Scientist: Which surface does this 63-residue minibinder cover? Its target is an OmpA-like transmembrane domain-containing outer membrane protein from Aquabacterium sp.

Target: MPLRLTEGRRDMKQILMASLLALTAASASAQVEKVYAGGSLGWAKIPTTCAAGETCKDNSVGYKVYVGYDDTAKIAGELGYINFGKSKVDAGTDHAELKAHAVTLALAFKQQLDTGLKGVLRLGAANVSAKETSNFGFADKGSGWNIYGGVGAEYDIMPGLKAAASLDVTKGGTDGGDSGTLYLLSAGVQYHF

Starting binder: GILELKLDKKGRLYVYTIKPDYPPPFRVGRMKVKSKEEAYEIYEKAYKKHSKDYDVYLIIEDN

Modelled complex:
């Protein structure tokens, strides 16, 4: 029986299983032309406060991958994964780091802004997981559901392919720590089947 | 150096290092514990692992 050692890896397995179930459901419905998938890279921030004598770096590279279903021309459902990278605190030879990621479930509200350009508002929930570790091997973990929001834009490049940019925001933290706001500002591509 | 474990009134266990060459305490751990017994377990593990290089002790703020 798989037990507590795999608690952090359960989030990855759950993401893979959910993705497989979504793909299976879309295939069974025979409406694959409403399905899209996207990926983006960017700048992630996990705001972190340093004490005097410490150095902080609270931003890093992050990414988002997602699948969506265009229910109408203006409304889609999305299932996504956001990696918020990491935040680091250093003091001499000692260090601590905080990593976070989220699984998102959202409605995407899309509005034509110009020829080939749509604005996107995302509202939903995220299951946010965070882990803080240090060079002494102490670890603090946490996960939970929080509100998720985002704003973005989509631009038509060619049939089936769009450029996409977004700012994604949610909250999260470890069980021992305070909850904080997580940001990802990213750009990438979106493929429509 | 010193490895200080401090349990606050809210059940959060903080772990700090204090070194002669870098006197400000640096937090290397923070975790929520359900009981004083869990805090003692974490202390015993830290003592076993680090007592060769650090003076390891536990402070409990219970009052």
């Amino acid at each position: 029986m798989p037990l507590r050692l795999t608690e952090g890896r359960r989030d990855m397995k759950q993401i893979l299983m959910a993705s497989l179930l979504a793909l299976t459901a879309a295939s069974a419905s025979a409406q694959v032309e409403k399905v899209y998938a996207g990926g983006s890279l960017g700048w992630a921030k996990i705001p972190t406060t340093c004490a005097a004598g410490e150095t902080c770096k609270d931003n890093s590279v992050g990414y988002k991958v997602y699948v969506g279903y265009d229910d109408t021309a203006k409304i889609a459902g999305e299932l996504g994964y956001i990696n918020f990278g990491k935040s680091k605190v250093d003091a001499g030879t000692d260090h601590a780091e905080l990593k976070a990621h989220a699984v998102t479930l959202a409605l995407a509200f899309k509005q034509q802004l110009d020829t080939g350009l749509k604005g996107v508002l995302r509202l939903g929930a995220a299951n946010v997981s965070a882990k803080e570790t240090s060079n002494f091997g102490f670890a603090d973990k946490g996960s939970g559901w929080n509100i998720y929001g985002g704003v973005g834009a989509e631009y038509d490049i060619m049939p089936g392919l769009k450029a996409a940019a977004s700012l994604d925001v949610t909250k999260g933290g470890t069980d021992g720590g305070d909850s904080g706001t997580l940001y990802l500002l990213s750009a990438g591509v979106q493929y429509h089947f | 150096g010193i490895l200080e474990l401090k349990l606050d009134k809210k059940g959060r266990l903080y772990v700090y290092t204090i070194k002669p060459d870098y006197p400000p305490p640096f937090r290397v751990g923070r975790m929520k514990v359900k009981s004083k017994e869990e805090a003692y377990e974490i202390y015993e593990k830290a003592y076993k692992k680090h007592s060769k290089d650090y003076d390891v002790y536990l402070i409990i703020e219970d009052n």

Colleague: It covers several target strands and adjoining loops, including aromatic Phe136 and Phe138 and acidic Asp94, Glu132 and Asp178. All structures and binding outcomes here are computed predictions, with no assay behind them.

Scientist: The first step is P24S, at a binder loop proline with no consistent target contact. What happens?

Colleague: It is predicted to be beneficial and becomes the current lead. Ser24 grazes the target's Ala51 and Ala52, while binder Tyr22 gains hydrogen bonds to target Asp94 and the Ala91 backbone. Removing the rigid proline may let the loop settle more favorably.

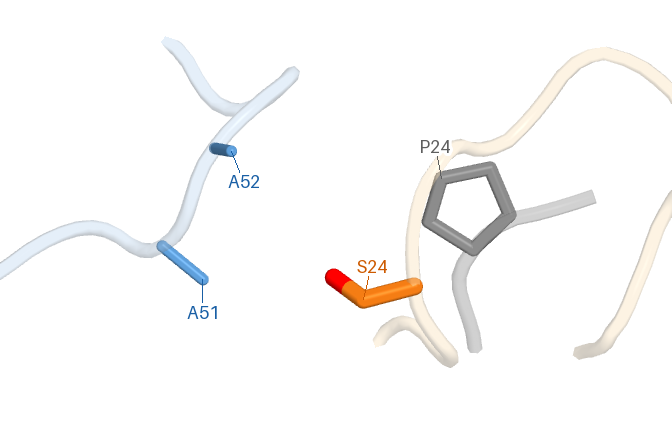
P24S beside target Ala51 and Ala52, with the old side chain gray, the new one orange and target residues blue. Throughout, dashed lines are the polar contacts of just the one model drawn; a bond that most other predictions lack is treated as absent in the text.

Scientist: In the binder's second strand, Val15 rests against target Phe138. What about V15I?

Colleague: The prediction is neutral, so valine stays. Ile15 meets the same ring, and binder Val28 gains contact with it too. The site seems to accommodate an extra methyl group without rewarding it.

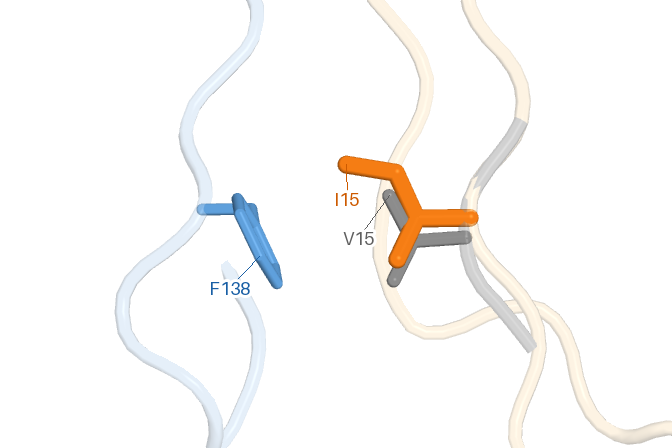
V15I beside target Phe138.

Scientist: And V15R, replacing that same valine against Phe138?

Colleague: That is predicted to be strongly deleterious and is dropped. The binder cannot be placed reliably, so its new contacts are unknown. A long, charged side chain probably fits poorly where compact, nonpolar valine and isoleucine both serve.

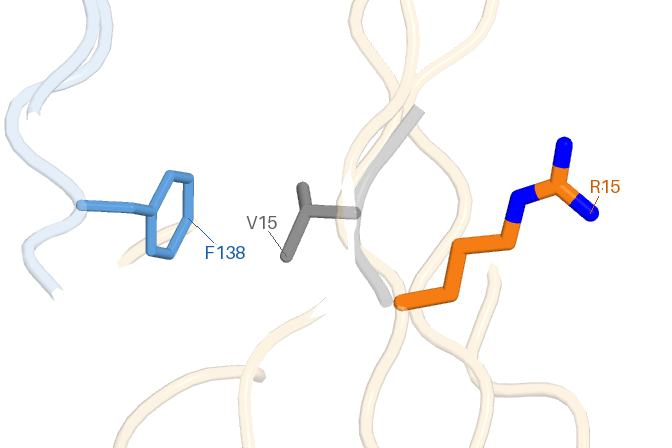
V15R overlaid on the earlier design's pose, with target Phe138.

Scientist: Met31, in the binder's third strand, also lies against Phe138. How does M31K fare?

Colleague: It is predicted to be neutral, leaving the current lead unchanged. Lys31 only brushes target Asp140 and Gly176. Binder Val28 gains contact with Phe138, while binder Arg30 loses its hydrogen bond to the Gly176 backbone, so gains and losses may cancel.

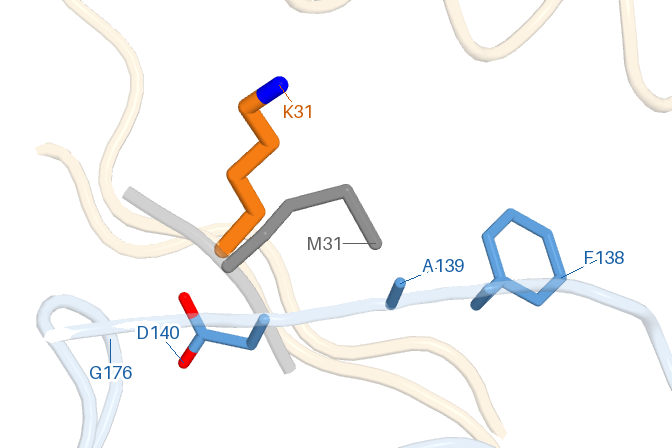
M31K with target Phe138, Ala139, Asp140 and Gly176.

Scientist: The binder's loop residue Lys19 hydrogen-bonds to target Thr93 and forms a salt bridge with Asp94. What does K19A do?

Colleague: A strongly deleterious effect is predicted, and lysine stays. No dependable bound arrangement emerges. Alanine's methyl group can make neither polar interaction, which suggests that the lysine helps anchor this loop.

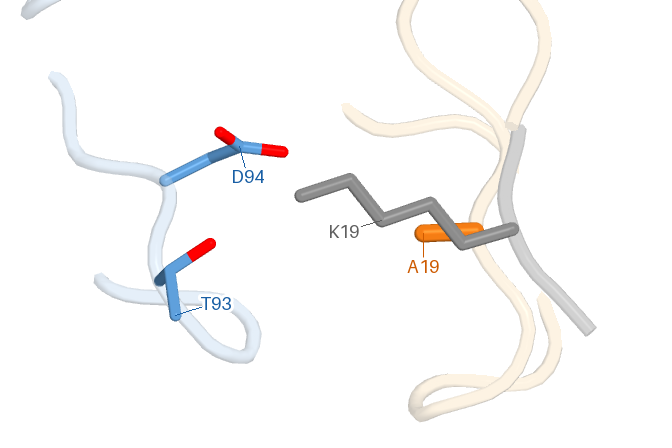
K19A with target Thr93 and Asp94.

Scientist: Thr17, in the binder's second strand, hydrogen-bonds to target Asp94 and touches Phe136. What about T17V?

Colleague: This substitution is predicted to be beneficial and joins P24S in the current lead. Val17 gives up the hydrogen bond but keeps the Phe136 contact, and binder Tyr22 now meets target Gly92. Swapping a hydroxyl for a methyl preserves the branched shape and probably suits the aromatic neighbor better.

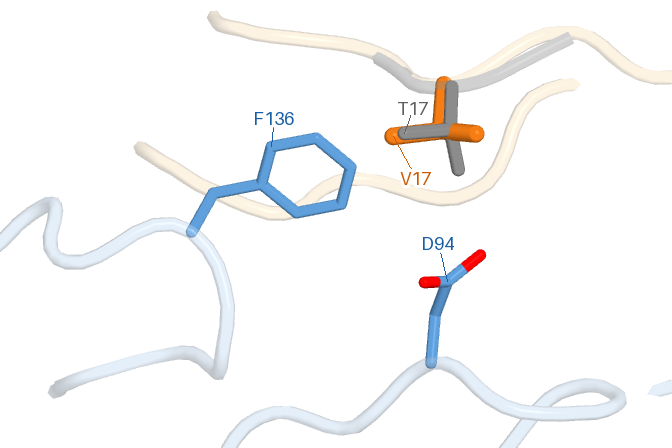
T17V with target Asp94 and Phe136.

Scientist: On this background, what happens when M31K again replaces the methionine touching target Phe138?

Colleague: Now it is predicted to be strongly deleterious, so Met31 remains. The binder's placement becomes uncertain. The contacts do not explain the difference from the earlier attempt, but a substitution's effect can depend on the surrounding sequence.

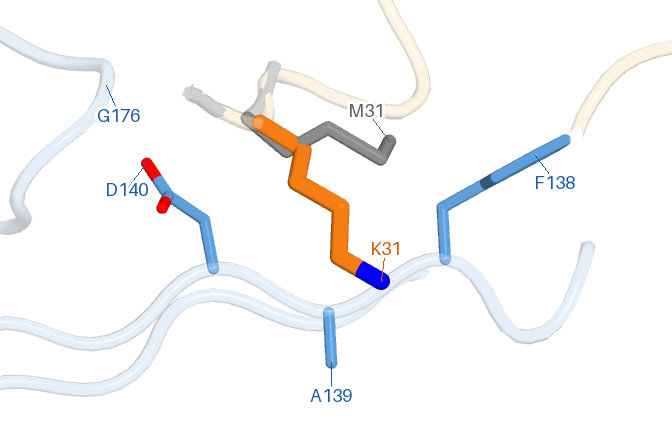
M31K overlaid on the earlier design's pose, with target Phe138, Ala139, Asp140 and Gly176.

Scientist: Binder Pro25 sits in a loop, just grazing target Glu54. How does P25I turn out?

Colleague: It is predicted to be strongly deleterious and is discarded. There is no trustworthy model of the complex. Such a light contact hardly accounts for that, so proline may instead be shaping the backbone leading into the third strand.

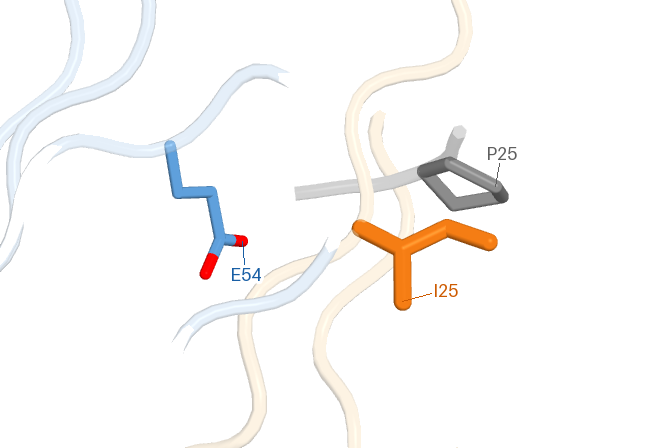
P25I beside target Glu54.

Scientist: In that strand, binder Phe26 nestles against target Glu54, Val89, Asp90, Ala91, Asp94 and His95. What about F26M?

Colleague: The prediction is deleterious, and phenylalanine stays. Met26 keeps those neighbors except Glu54, while the binder's helix residue Ala46 gains contact with target Phe138. A flexible chain probably covers this broad patch less well than a flat ring.

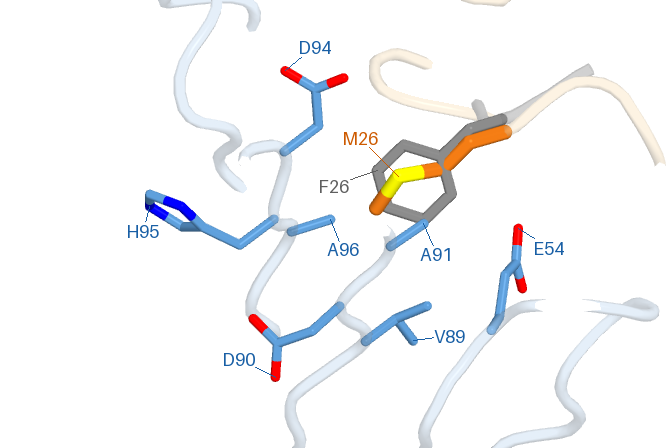
F26M among target Glu54, Val89, Asp90, Ala91, Asp94, His95 and Ala96.

Scientist: Binder Arg12, in the second strand, pairs with target Asp178, lies against Gly176 and hydrogen-bonds to its backbone. Binder Arg27, in the third, pairs with target Glu132. What does R12S/R27E do?

Colleague: Together they are predicted to be strongly deleterious, and neither is kept. The binder has no reliable placement. Serine cannot form a salt bridge, and glutamate could repel Glu132, but this step cannot separate their effects.

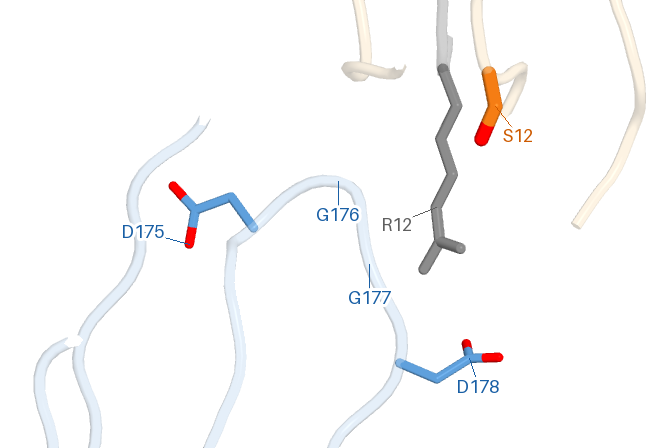
R12S overlaid on the earlier design's pose, with target Asp175, Gly176, Gly177 and Asp178.

Scientist: And D21E, at a binder loop aspartate with no lasting target contact?

Colleague: That is predicted to be neutral, so the current lead stands. Glu21 also finds no steady partner, and binder Pro23 loses contact with target Ala52. Keeping the charge at a position outside the interface plausibly changes little.

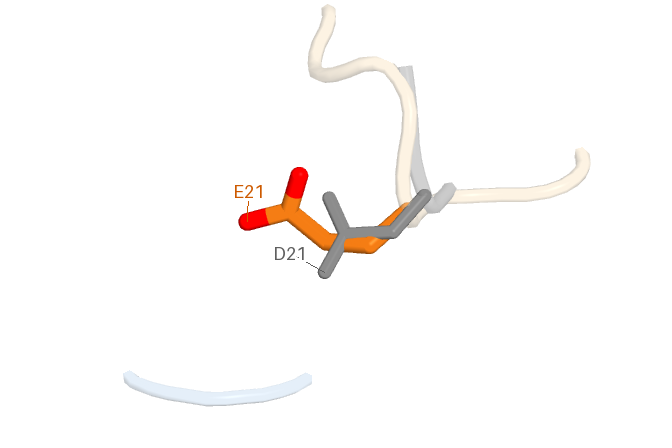
D21E, with no target residue near enough to draw.

Scientist: Arg30, in the binder's third strand, forms a salt bridge with target Glu132, hydrogen-bonds to the Gly176 backbone and lies along Gly176 and Gly177. What about R30K?

Colleague: It is predicted to be strongly deleterious, and arginine stays. Lys30 still touches both glycines but makes neither polar interaction. Positive charge alone seems insufficient: arginine's longer reach and broad guanidinium group probably let it engage both partners.

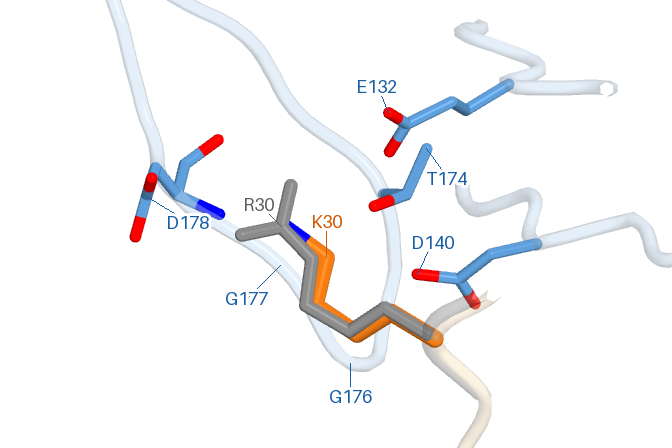
R30K with target Glu132, Asp140, Thr174, Gly176, Gly177 and Asp178.

Scientist: Leu3 and Tyr54, in the binder's first and fourth strands, both contact target Phe136. How does L3F/Y54W fare?

Colleague: A strongly deleterious result is predicted, so both are dropped. The bound arrangement is uncertain. Larger side chains may crowd the space around Phe136, though either substitution alone could be responsible.

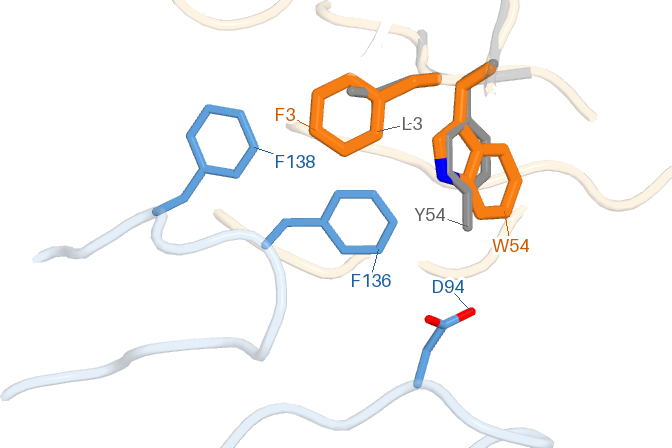
L3F/Y54W overlaid on the earlier design's pose, with target Asp94, Phe136 and Phe138.

Scientist: Lys6, in the binder's first strand, has no consistent target contact, while binder Met31 rests on target Phe138. What about K6Y/M31K?

Colleague: The pair is predicted to be beneficial, and both enter the current lead. Tyr6 has no steady target partner, Lys31 brushes target Asp140 and Gly176, and the binder's helix residue His50 gains a hydrogen bond to the target's Phe136 backbone. M31K alone fares badly on this same background, so K6Y makes the difference when Lys31 is present. It may act through the binder's own fold, since direct contacts offer no explanation.

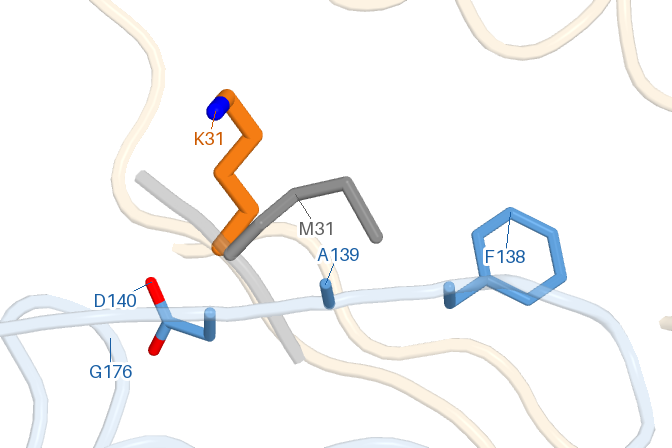
M31K near target Phe138, Ala139, Asp140 and Gly176.

Scientist: The binder's loop residue Pro23 touches target Ala52 and Gly53. Its third-strand Val28 makes a backbone hydrogen bond to target Ser134 and contacts Phe136 and Phe138. What does P23T/V28I do?

Colleague: It is predicted to be deleterious and is not carried forward. Thr23 keeps Ala52 but loses Gly53, while Ile28 retains valine's interactions and also presses against Ser134. A looser loop or a crowded strand could be the cause, but neither substitution is tested alone.

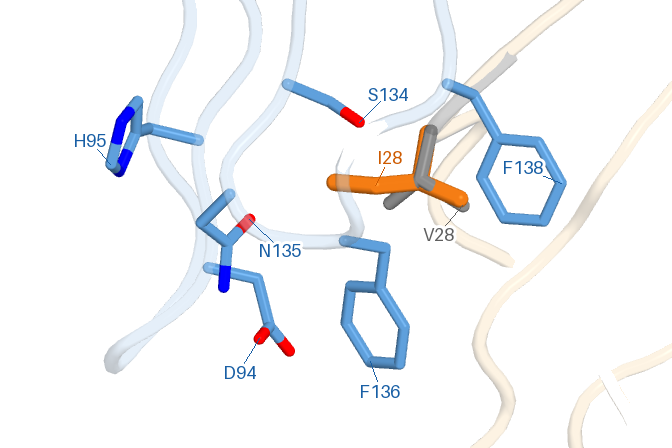
V28I with target Asp94, His95, Ser134, Asn135, Phe136 and Phe138.

Scientist: Back in the binder's second strand, Val17 sits against target Phe136. What about V17K?

Colleague: The prediction is strongly deleterious, so valine stays. Lys17 touches Phe136 and forms a salt bridge with target Asp94, but binder Lys19 loses its own bridge there. Binder Tyr22 and Phe26 also lose contact with target Gly92 and Asp90, respectively. Unlike compact threonine or valine, lysine may compete for Asp94 and disturb its neighbors.

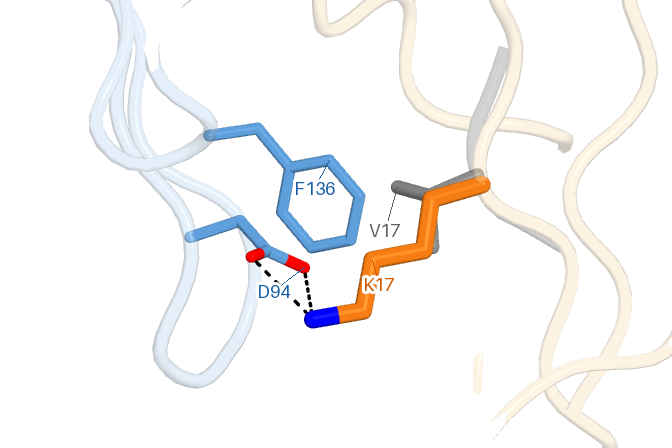
V17K with target Asp94 and Phe136.

Scientist: Which design comes out best overall?

Colleague: The one carrying K6Y/T17V/P24S/M31K. Together these substitutions are predicted to be strongly beneficial relative to the start, and the interface is modelled with confidence.

Final binder: GILELYLDKKGRLYVYVIKPDYPSPFRVGRKKVKSKEEAYEIYEKAYKKHSKDYDVYLIIEDN

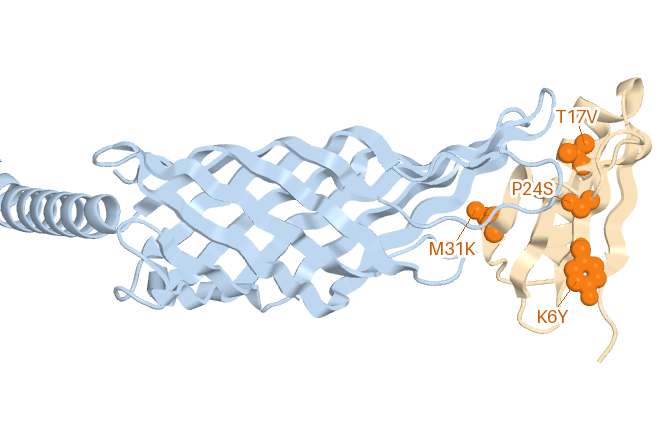
The whole final complex, with the target pale blue, the binder pale orange and side chains that differ from the start as orange spheres.

Scientist: So what does this target want from a binder?

Colleague: The predictions favor a close, largely nonpolar fit around target Phe136 and Phe138, supplied by binder Leu3, Val15, Val17, Val28, Ala46, His50 and Tyr54. Positions 15 and 17 suit compact, branched hydrophobic side chains. Position 26 favors an aromatic ring over methionine, and the preceding loop favors serine at 24 and proline at 25, with Tyr22 hydrogen-bonding to the target.

They also favor basic residues placed precisely against the target's acids: binder Lys19 with Asp94, Arg30 with Glu132, and Arg12 and Arg27, examined only together, with Asp178 and Glu132. They argue against long, charged side chains at 15 or 17, removing those salt bridges, shortening Arg30 to lysine, or enlarging positions 3 and 54 together. Lysine at 31 depends on its context, and is favored here only alongside Tyr6.